Substitutions in an antibody Fv against a LytTR family protein

The target is a LytTR family transcriptional regulator DNA-binding domain-containing protein from Eubacteriales.

Target sequence (residues written without a prefix): MKEMGDANKITGYGEHRELYRISTDEILYFEAVGEKVFAYTEQEIYEIKNRLYQIEEKVNSYDFTRASKSMLVNTDRISSIASISGSRGKIMMDNGEAVIASRMYYKPLLSSMKWKKIS

Starting Fv (heavy chain H: and light chain L:, each numbered sequentially): VH: QVQLVQSGPEVKKPGASVKVSCKASGYTNTFIFNSWVRQAPGQGLEWLGWIFSGFDVTNYAQKFQGRVTMTTDTSTSTASMELRSLRSDDTAVYYCARKDHDSDGGIPTRNMKILDPWGQGTLVTVSS VL: DIQMTQSPVSLSASVGDRVTITCRASQSSDDPVNWYQQKPGRAPKLLIYYLDNLHTGGPSRFSGRGSETEFSLTISSLQPEDFATYYCQQNEDFRATFGQGTKLEIK

Backbone model:
């Protein structure tokens, strides 16, 4: 049955409007850019035809959390987090890139990761 | 390190249009904000908008909405902005700027809201 | 958009002086304030990012401070090469808004 696969996949569009089904495991983060939202994998970037809050509701059970008002990060893909000035954080992703967590979202993001650090 | 090289100066009459280009050297990332800022003689910095390359998402300052068009050509690493219906008070140096990969120790970083580096600027003069 | 009001508009000071330039935002933002230096005939240059981080290679005499809507740039001991115009900038959603600038003249 397709239902279980659909539960952990999201539909996205390539640069030439190609349709893809993308596993949430492969997504590092989502970023809102103006009125559009993009999903980033190690290989490609896809446009998602949803608003960021709708995506957040759909992927909350797959360990995505806000890093800012414009970004959702996959906490399973984080390699490290360090505090920076102004109550912000620098999140290192396991692909070698970084994301800045903003002041309003940094502490909630840290709280969402507590269970994983213990295990 | 990334360098931004802009097209040469332009002299235009009121009512005309101008297109300023900005080419990145040593740049391979196609998904980055390309911002445009201008400075009239003796005046401060004024932001015109940005374009997110690759998917051509734009965000223009309200003052320029309807008069400005920004585009990118990812195959040549070039961003362009066109300002239409020029007036004498559009006389300014026009800068492109973006977030460089190396601005935070050489690590590509998302959600870092800075403008670095800047192009050398392009003087656009609007006179009758 | 968030408006940035910068003061003073111009300032004369002597080599060795401690100088402070201030910037006020019309409302608070989750995005940090940056500072740029611009010398005559040149493009602006990033000086301080995210309130108080000195850009790589910048002189240590420059420092930044700030909170919700109040921000400042301080030069601890003014040098002749610090003659320039300084701009604060907020960047909510990459929509850049600059202060009107502070022209610093050395006397």
């Amino acid at each position: 049955m397709k239902e279980m696969g659909d539960a952990n996949k999201i539909t996205g569009y390539g640069e030439h409007r190609e349709l893809y089904r993308i596993s949430t495991d492969e997504i590092l983060y989502f970023e809102a850019v103006g009125e559009k939202v993009f999903a980033y994998t190690e290989q490609e970037i896809y446009e998602i035809k949803n608003r960021l809050y709708q995506i957040e509701e759909k992927v909350n059970s797959y360990d995505f959390t806000r890093a800012s008002k414009s970004m959702l990060v996959n906490t399973d893909r984080i390699s490290s987090i360090a505090s920076i000035s102004g109550s912000r954080g620098k999140i290192m992703m396991d692909n070698g890139e970084a994301v800045i967590a903003s002041r309003m979202y940094y502490k909630p993001l840290l709280s969402s990761m507590k269970w994983k650090k213990i295990s | 390190q990334v360098q931004l090289v802009q097209s040469g100066p332009e002299v235009k009459k009121p009512g005309a249009s101008v297109k300023v280009s900005c080419k990145a050297s040593g740049y391979t990332n196609t998904f980055i904000f390309n911002s445009w800022v201008r400075q009239a003689p003796g005046q401060g910095l004024e932001w015109l908008g940005w374009i997110f390359s690759g998917f051509d998402v734009t965000n223009y300052a309200q003052k320029f909405q309807g008069r400005v068009t920004m585009t990118t050509d990812t195959s040549t690493s070039t961003a362009s902005m066109e300002l239409r219906s020029l007036r004498s008070d559009d006389t300014a140096v026009y800068y492109c700027a973006r977030k460089d990969h190396d601005s935070d120790g050489g690590i590509p970083t998302r959600n870092m809201k800075i403008l670095d580096p800047w192009g050398q600027g392009t003087l656009v003069t609007v006179s009758s | 958009d968030i408006q940035m009001t910068q003061s003073p508009v111009s300032l004369s000071a002597s080599v060795g002086d401690r100088v402070t330039i201030t910037c006020r935002a019309s409302q608070s933002s989750d995005d940090p304030v940056n500072w740029y230096q611009q010398k005559p005939g040149r493009a602006p240059k990033l000086l301080i990012y995210y309130l108080d981080n000195l850009h790589t290679g910048g002189p240590s005499r420059f420092s930044g401070r700030g909170s919700e809507t109040e921000f400042s740039l301080t030069i601890s001991s003014l040098q002749p090469e610090d003659f320039a115009t300084y701009y604060c900038q907020q960047n909510e959603d990459f929509r850049a808004t600059f202060g009107q600038g502070t022209k610093l003249e050395i006397k």

All structures here are computer models, and the binding effects are predicted from them rather than measured.

Problem 1. Is H:F31P/H:V57Y/H:I107N a gain-of-affinity variant?

Solution. Yes, predicted affinity improves, and this variant replaces the starting design as the baseline. Like the valine before it, H:Y57 lies against target V33, K36 and F38, but it also hydrogen bonds to the backbone of V33 and E35. A tyrosine in this CDR-H2 position can serve nonpolar and polar partners at once. That plausibly outweighs the loss of the H:F31 contact with I45 and the H:I107 contact with M92, although the three effects cannot be separated.

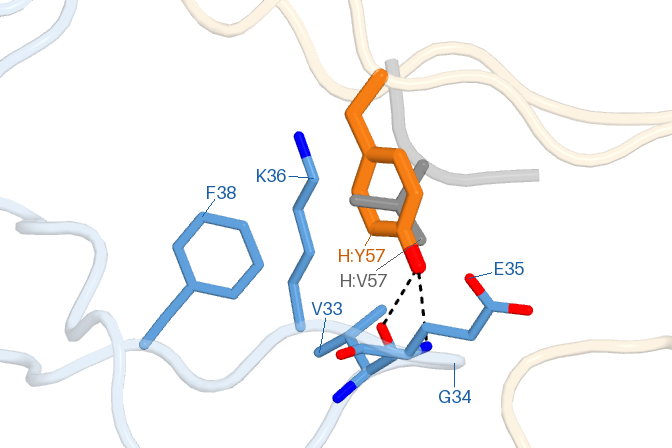
H:V57Y beside target V33, E35, K36 and F38, with the old side chain gray, the new one orange and target residues blue. Dashes in these pictures mark polar contacts in a single prediction; a bond that most other predictions lack is treated as absent in the text.

Problem 2. Does H:F52T/H:F55I/H:M112L weaken the interaction with the target?

Solution. Yes, the predicted interaction is far weaker, so the baseline stands. In CDR-H2, H:T52 loses the phenylalanine's hold on F38 and I45, while H:I55 keeps those two partners but gives up G14, E15 and E47. H:L112 only grazes I100, and the binder shifts. Removing two aromatic rings probably leaves the hydrophobic F38 and I45 patch poorly covered.

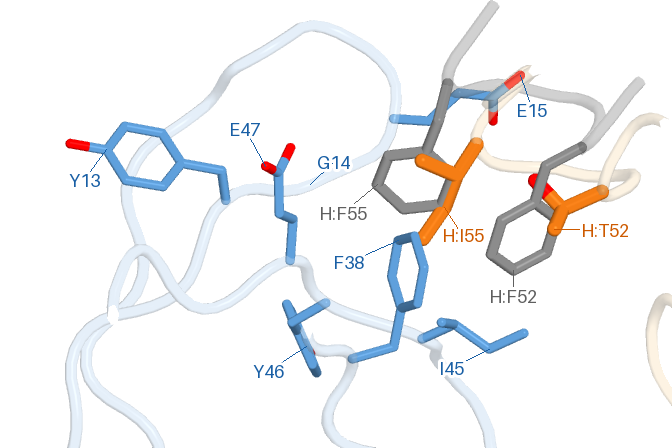
H:F55I and H:F52T near target G14, E15, F38, I45 and E47.

Problem 3. Sort H:P31F/H:F33L/H:F55R into one of three bins: stronger binder, weaker binder, or no change.

Solution. Stronger binder, by prediction, and it becomes the baseline. In CDR-H1, the restored H:F31 rests on E44 and I45, where proline had no lasting contact, while H:L33 touches V33 more lightly than phenylalanine did. H:R55 trades broad aromatic packing for a salt bridge with E15 and a hydrogen bond to the I45 backbone. A positive charge seems to suit this acidic rim. The binder also shifts, bringing H:T109 against A98, V99 and I100.

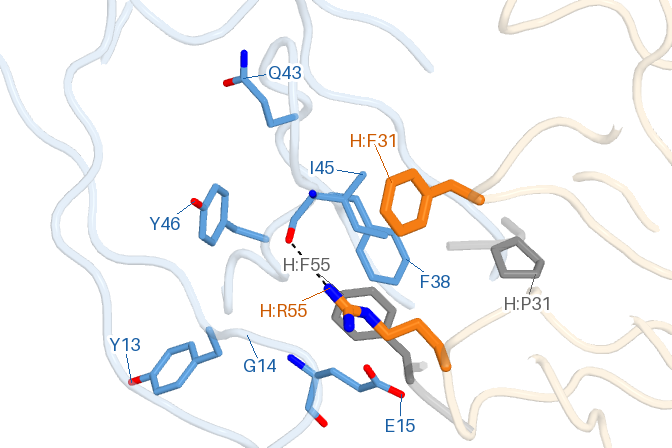
H:F55R and H:P31F near target E15, F38, Q43 and I45.

Problem 4. Suppose H:F31L/H:F52Y/H:Y57S is introduced. What happens to binding?

Solution. Predicted binding decreases sharply, and the variant is dropped. The short H:S57 reaches only K36, losing the tyrosine's backbone hydrogen bonds and its cover of V33 and F38. H:L31 keeps I45 but loses E44. H:Y52 exchanges I45 for V33 and hydrogen bonds to Y40, which apparently cannot make up the difference.

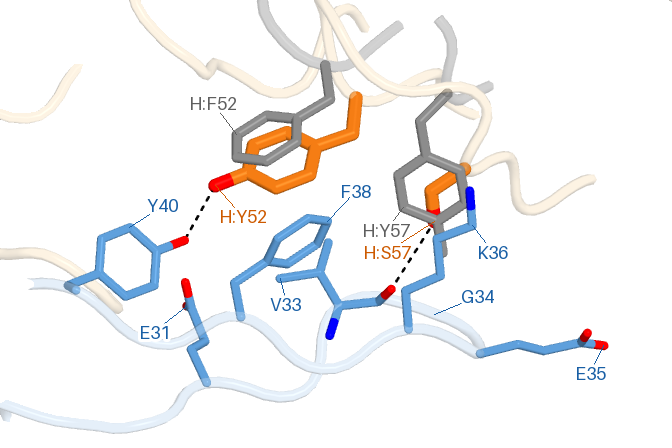
H:Y57S and H:F52Y near target V33, K36, F38 and Y40.

Problem 5. True or false: H:R110L/L:Y50W/L:D52N makes the Fv a weaker binder.

Solution. True, it is predicted to be weaker, and the baseline stays. H:R110 in CDR-H3 hydrogen bonds to Y29, lies along Y29, E31 and Y40, forms a salt bridge with E97 and pairs its backbone with A98. Leucine, shorter and uncharged, merely brushes A98, which is the likeliest cost. In CDR-L2, L:W50 keeps the I100 contact, while L:N52 touches S85 without the former hydrogen bond.

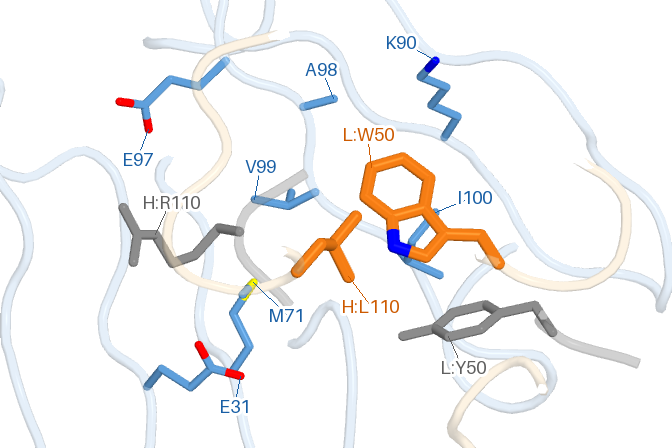
H:R110L and L:Y50W near target E31, E97, A98 and I100.

Problem 6. Would H:K113I/L:P32L/L:D52E disrupt binding?

Solution. Yes, modelled binding is weakened, so none of these is kept. H:I113 loses only a faint contact with S70, L:L32 meets R88 as proline did, and L:E52 still hydrogen bonds to S85, adding a bond to its backbone. These local changes explain little. The cost may be indirect, since H:N111 loses its packing against V99 and I100, and L:D30 its hydrogen bond to S102.

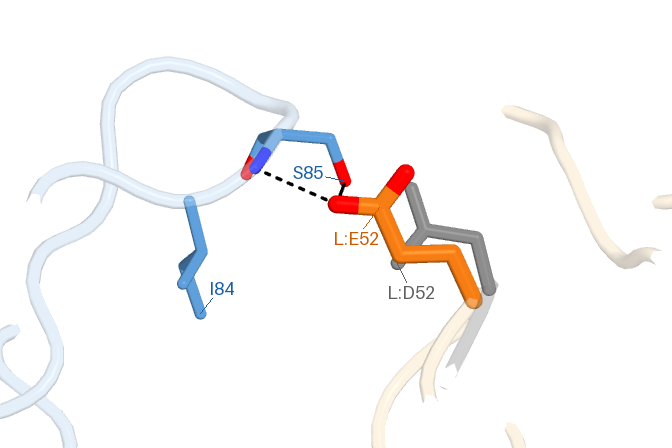
L:D52E beside target I84 and S85, with the old binder overlaid on the new pose.

Problem 7. Is H:P108R/H:R110Q/L:D93S a gain-of-affinity variant?

Solution. No, it reduces predicted affinity and is set aside. H:R108 takes up contact with Y40 and a salt bridge with E97, but H:Q110 loses the bonds to Y29 and A98 and only skims the surface. In CDR-L3, L:S93 gives up the aspartate's salt bridge with K69. The binder shifts, and an arginine two positions away seems unable to offset these losses.

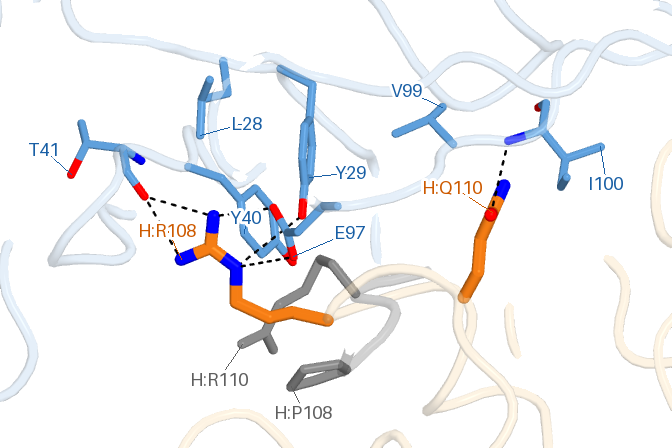
H:P108R and H:R110Q near target Y29, Y40, T41 and E97, with the old binder overlaid on the new pose.

Problem 8. Does H:F31L/H:G54E/H:R55K weaken the interaction?

Solution. Yes, it weakens the computed interaction, and the baseline holds. H:E54 puts a negative charge beside target E15, where glycine made only slight contact. H:K55 keeps the hydrogen bond to the I45 backbone but loses the E15 salt bridge, so attraction probably gives way to repulsion there. H:L31 also loses E44.

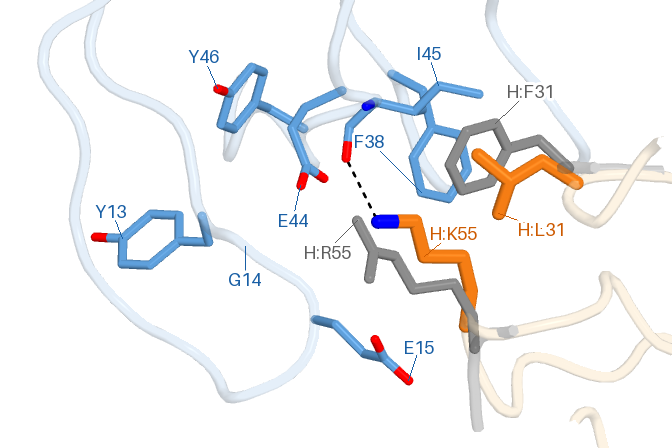
H:R55K and H:F31L near target E15, F38, E44 and I45.

Problem 9. Which bin fits H:Y57I/L:P32L/L:D52Y: stronger binder, weaker binder, or no change?

Solution. Much weaker binder in the model, and it is discarded. H:I57 still meets K36 and F38, but it loses V33 and has no hydroxyl for the target backbone, suggesting that hydrophobic bulk alone is insufficient here. L:L32 adds contact with I100, while L:Y52 swaps the S85 hydrogen bond for packing against I84 and S85.

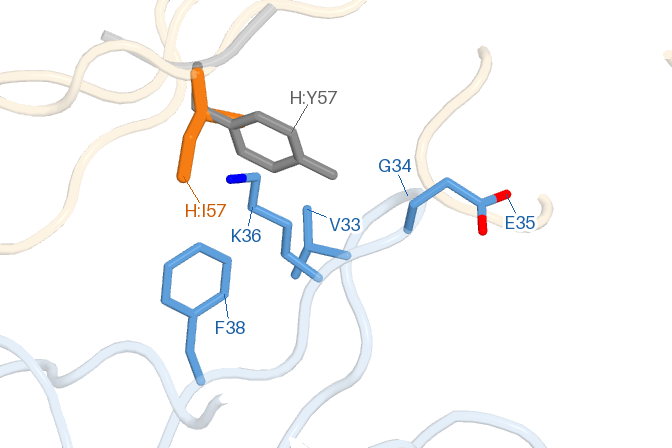
H:Y57I beside target V33, E35, K36 and F38.

Problem 10. If H:K113R/L:D52E/L:N53S is introduced, what happens to binding?

Solution. Predicted binding stays about the same, and so the baseline is retained. H:R113 turns a marginal contact into a salt bridge with E31 and a hydrogen bond to S70. L:E52 bonds to the S85 backbone, and L:S53 to K90. However, the binder shifts, parting H:F52 and H:R55 from their packing against I45, and H:N107 from M92. The polar gains and packing losses may cancel.

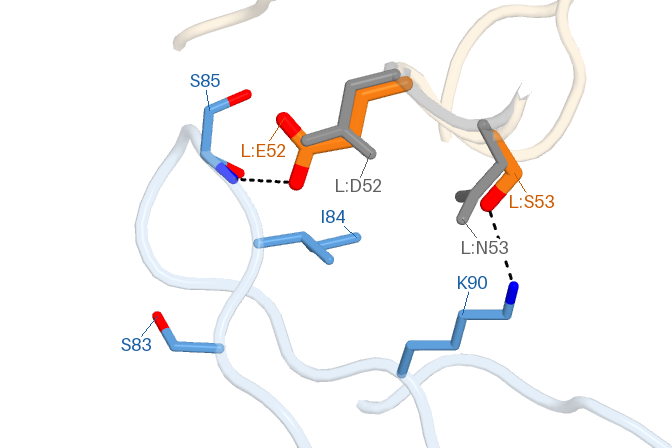
L:D52E and L:N53S near target I84, S85 and K90, with the old binder overlaid on the new pose.

Problem 11. True or false: H:P108F/L:D30N/L:D52E makes the Fv a weaker binder.

Solution. True, weaker binding is expected, and the baseline is unchanged. H:F108 preserves the backbone bond with A98 and adds contact with E97, and L:E52 keeps hold of S85. In CDR-L1, L:N30 loses the aspartate's hydrogen bonds to the K69 backbone and S102, though its own backbone bonds to R88. Losing a negative charge near basic residues may matter, as may packing lost elsewhere at I45, M92 and V99.

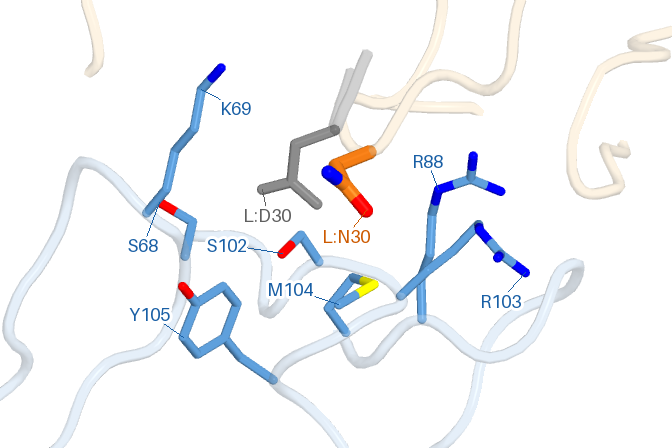
L:D30N near target K69, R88, S102 and R103.

Problem 12. Would H:F31S/H:G54E/H:Y57Q disrupt binding?

Solution. Yes, predicted binding is severely disrupted, and the variant is dropped. H:S31 no longer reaches E44 or I45, and H:E54 presses against the like charge of E15. H:Q57 touches only K36. Glutamine can form hydrogen bonds, yet it reproduces none of the tyrosine's, perhaps because those depend on a rigid ring to place the donor. All three substitutions could contribute.

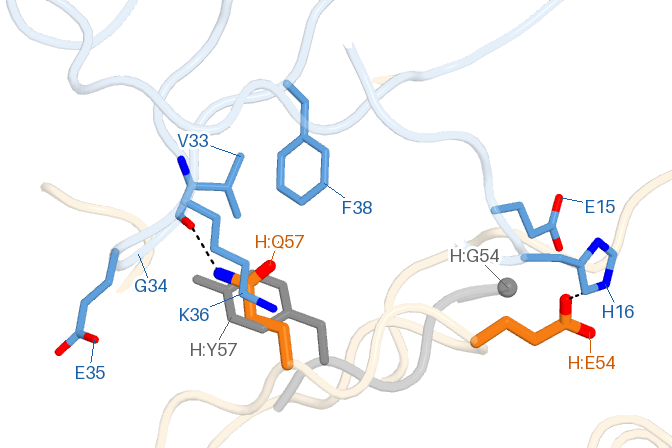
H:Y57Q and H:G54E near target E15, V33, K36 and F38.

Problem 13. Is H:F31V/H:Y57D/H:K99R a gain-of-affinity variant?

Solution. No, computed affinity falls greatly, leaving the baseline in place. H:D57 retains only contact with K36 and forms no salt bridge with it, while H:V31 loses E44. H:R99 gains a salt bridge with E31, where lysine had no stable partner, but that appears too little to replace two aromatic rings.

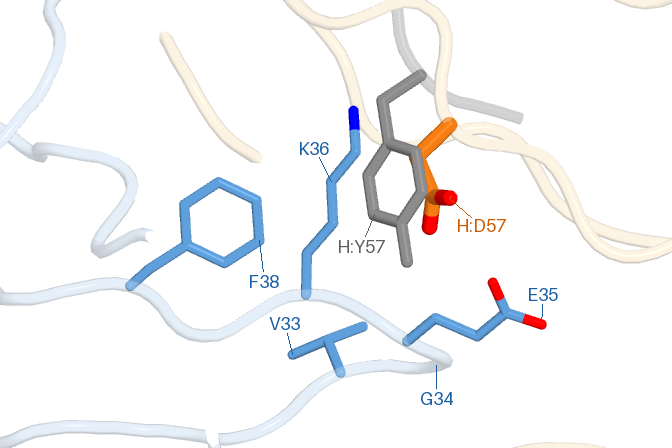
H:Y57D beside target V33, E35, K36 and F38.

Problem 14. Does H:R55K/L:D30L/L:D52A weaken the interaction?

Solution. Yes, the modelled interaction is far weaker, and nothing is carried forward. H:K55 loses both the E15 salt bridge and the bond to the I45 backbone. L:L30 still touches K69 but loses the hydrogen bonds to it and to S102, and L:A52 loses the bond to S85. The binder shifts, plausibly because polar anchors disappear from three loops together.

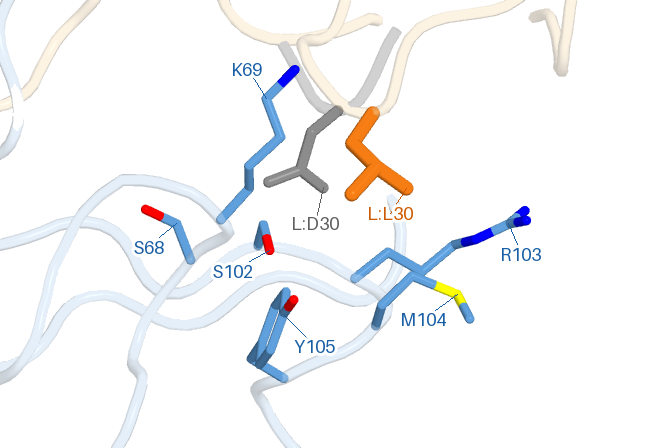
L:D30L near target K69, S102 and M104.

Problem 15. Sort L:S29V/L:D30E/L:F94Y into one of three bins: stronger binder, weaker binder, or no change.

Solution. Stronger binder, as predicted, and it becomes the baseline. In CDR-L3, L:Y94 keeps the phenylalanine's contact with V33 and adds packing and a hydrogen bond with E31, whose carboxylate is a natural partner for a hydroxyl. L:E30 leaves K69 and S102 for M104, and L:V29, like the serine, makes no lasting contact. Nearby, L:D31 gains a salt bridge with R88 as L:P32 parts from it. The benefit could come from the hydroxyl, the rearranged CDR-L1 contacts or both.

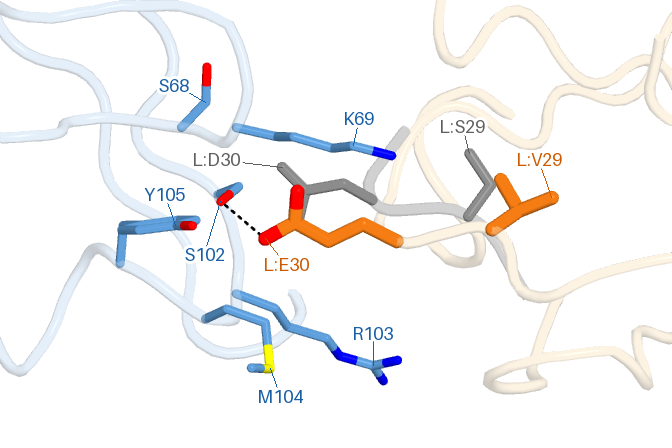
L:D30E and L:S29V near target K69, S102, R103 and M104.

Problem 16. Suppose H:R55F/H:T109V/L:E30D is introduced. What happens to binding?

Solution. Predicted binding decreases, so the baseline stands. H:F55 spreads over more of the target, including F38, Y46 and E47, but forfeits the arginine's bond to the I45 backbone and its salt bridge, which in this baseline is with E44. H:V109 only grazes A98, whereas threonine lay against A98, V99 and I100. L:D30 trades M104 for a hydrogen bond to S102. Wider aromatic contact apparently does not repay these losses.

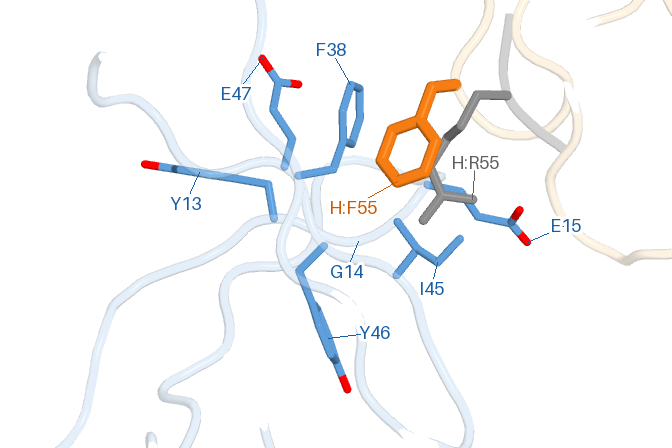
H:R55F near target E15, F38, I45, Y46 and E47.

The best design overall is the variant from Problem 15, which is predicted to bind far better than the start. It carries H:F33L/H:F55R/H:V57Y/H:I107N and L:S29V/L:D30E/L:F94Y.

Final sequence: VH: QVQLVQSGPEVKKPGASVKVSCKASGYTNTFILNSWVRQAPGQGLEWLGWIFSGRDYTNYAQKFQGRVTMTTDTSTSTASMELRSLRSDDTAVYYCARKDHDSDGGNPTRNMKILDPWGQGTLVTVSS VL: DIQMTQSPVSLSASVGDRVTITCRASQSVEDPVNWYQQKPGRAPKLLIYYLDNLHTGGPSRFSGRGSETEFSLTISSLQPEDFATYYCQQNEDYRATFGQGTKLEIK

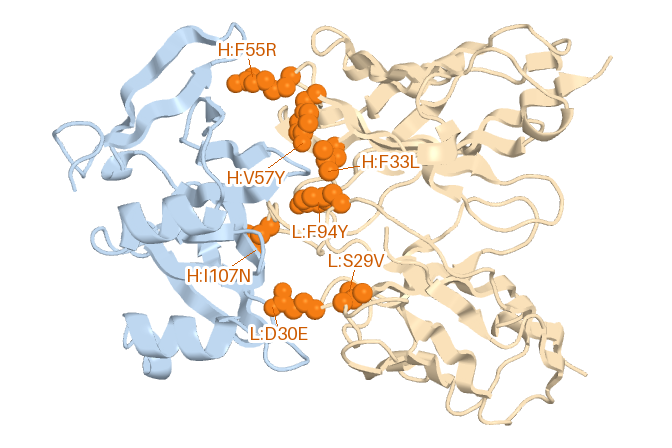
The whole final complex, with the target pale blue, the binder pale orange and side chains that differ from the start as orange spheres.

Because substitutions always come in groups here, the preferences at single positions are inferences. Over target V33, F38 and I45, the predictions favor aromatic side chains: H:F31, H:F52 and especially H:Y57, whose ring packs while its hydroxyl reaches the target backbone. Every variant that replaces this tyrosine fares far worse. Beside the acidic E15 and E44, they favor H:R55 over lysine or phenylalanine.

Along the target strand from E97 to I100, the predictions favor keeping H:P108, H:T109, H:R110 and H:N111 in place, with backbone pairing at A98 and the long, charged H:R110 reaching Y29, Y40 and E97. In the light chain they favor L:Y94 facing E31, and acidic residues toward the basic side of the site, where the final design has L:E30 on M104, L:D31 and L:D52 paired with R88, and L:E92 paired with K69.

The predictions disfavor shrinking the aromatics at H:31, H:52 and H:57, placing an acid at H:54 next to E15, replacing H:R110, and removing the charge at L:30 or L:52. They also give little reward for a new salt bridge or hydrogen bond when established packing is lost along with it.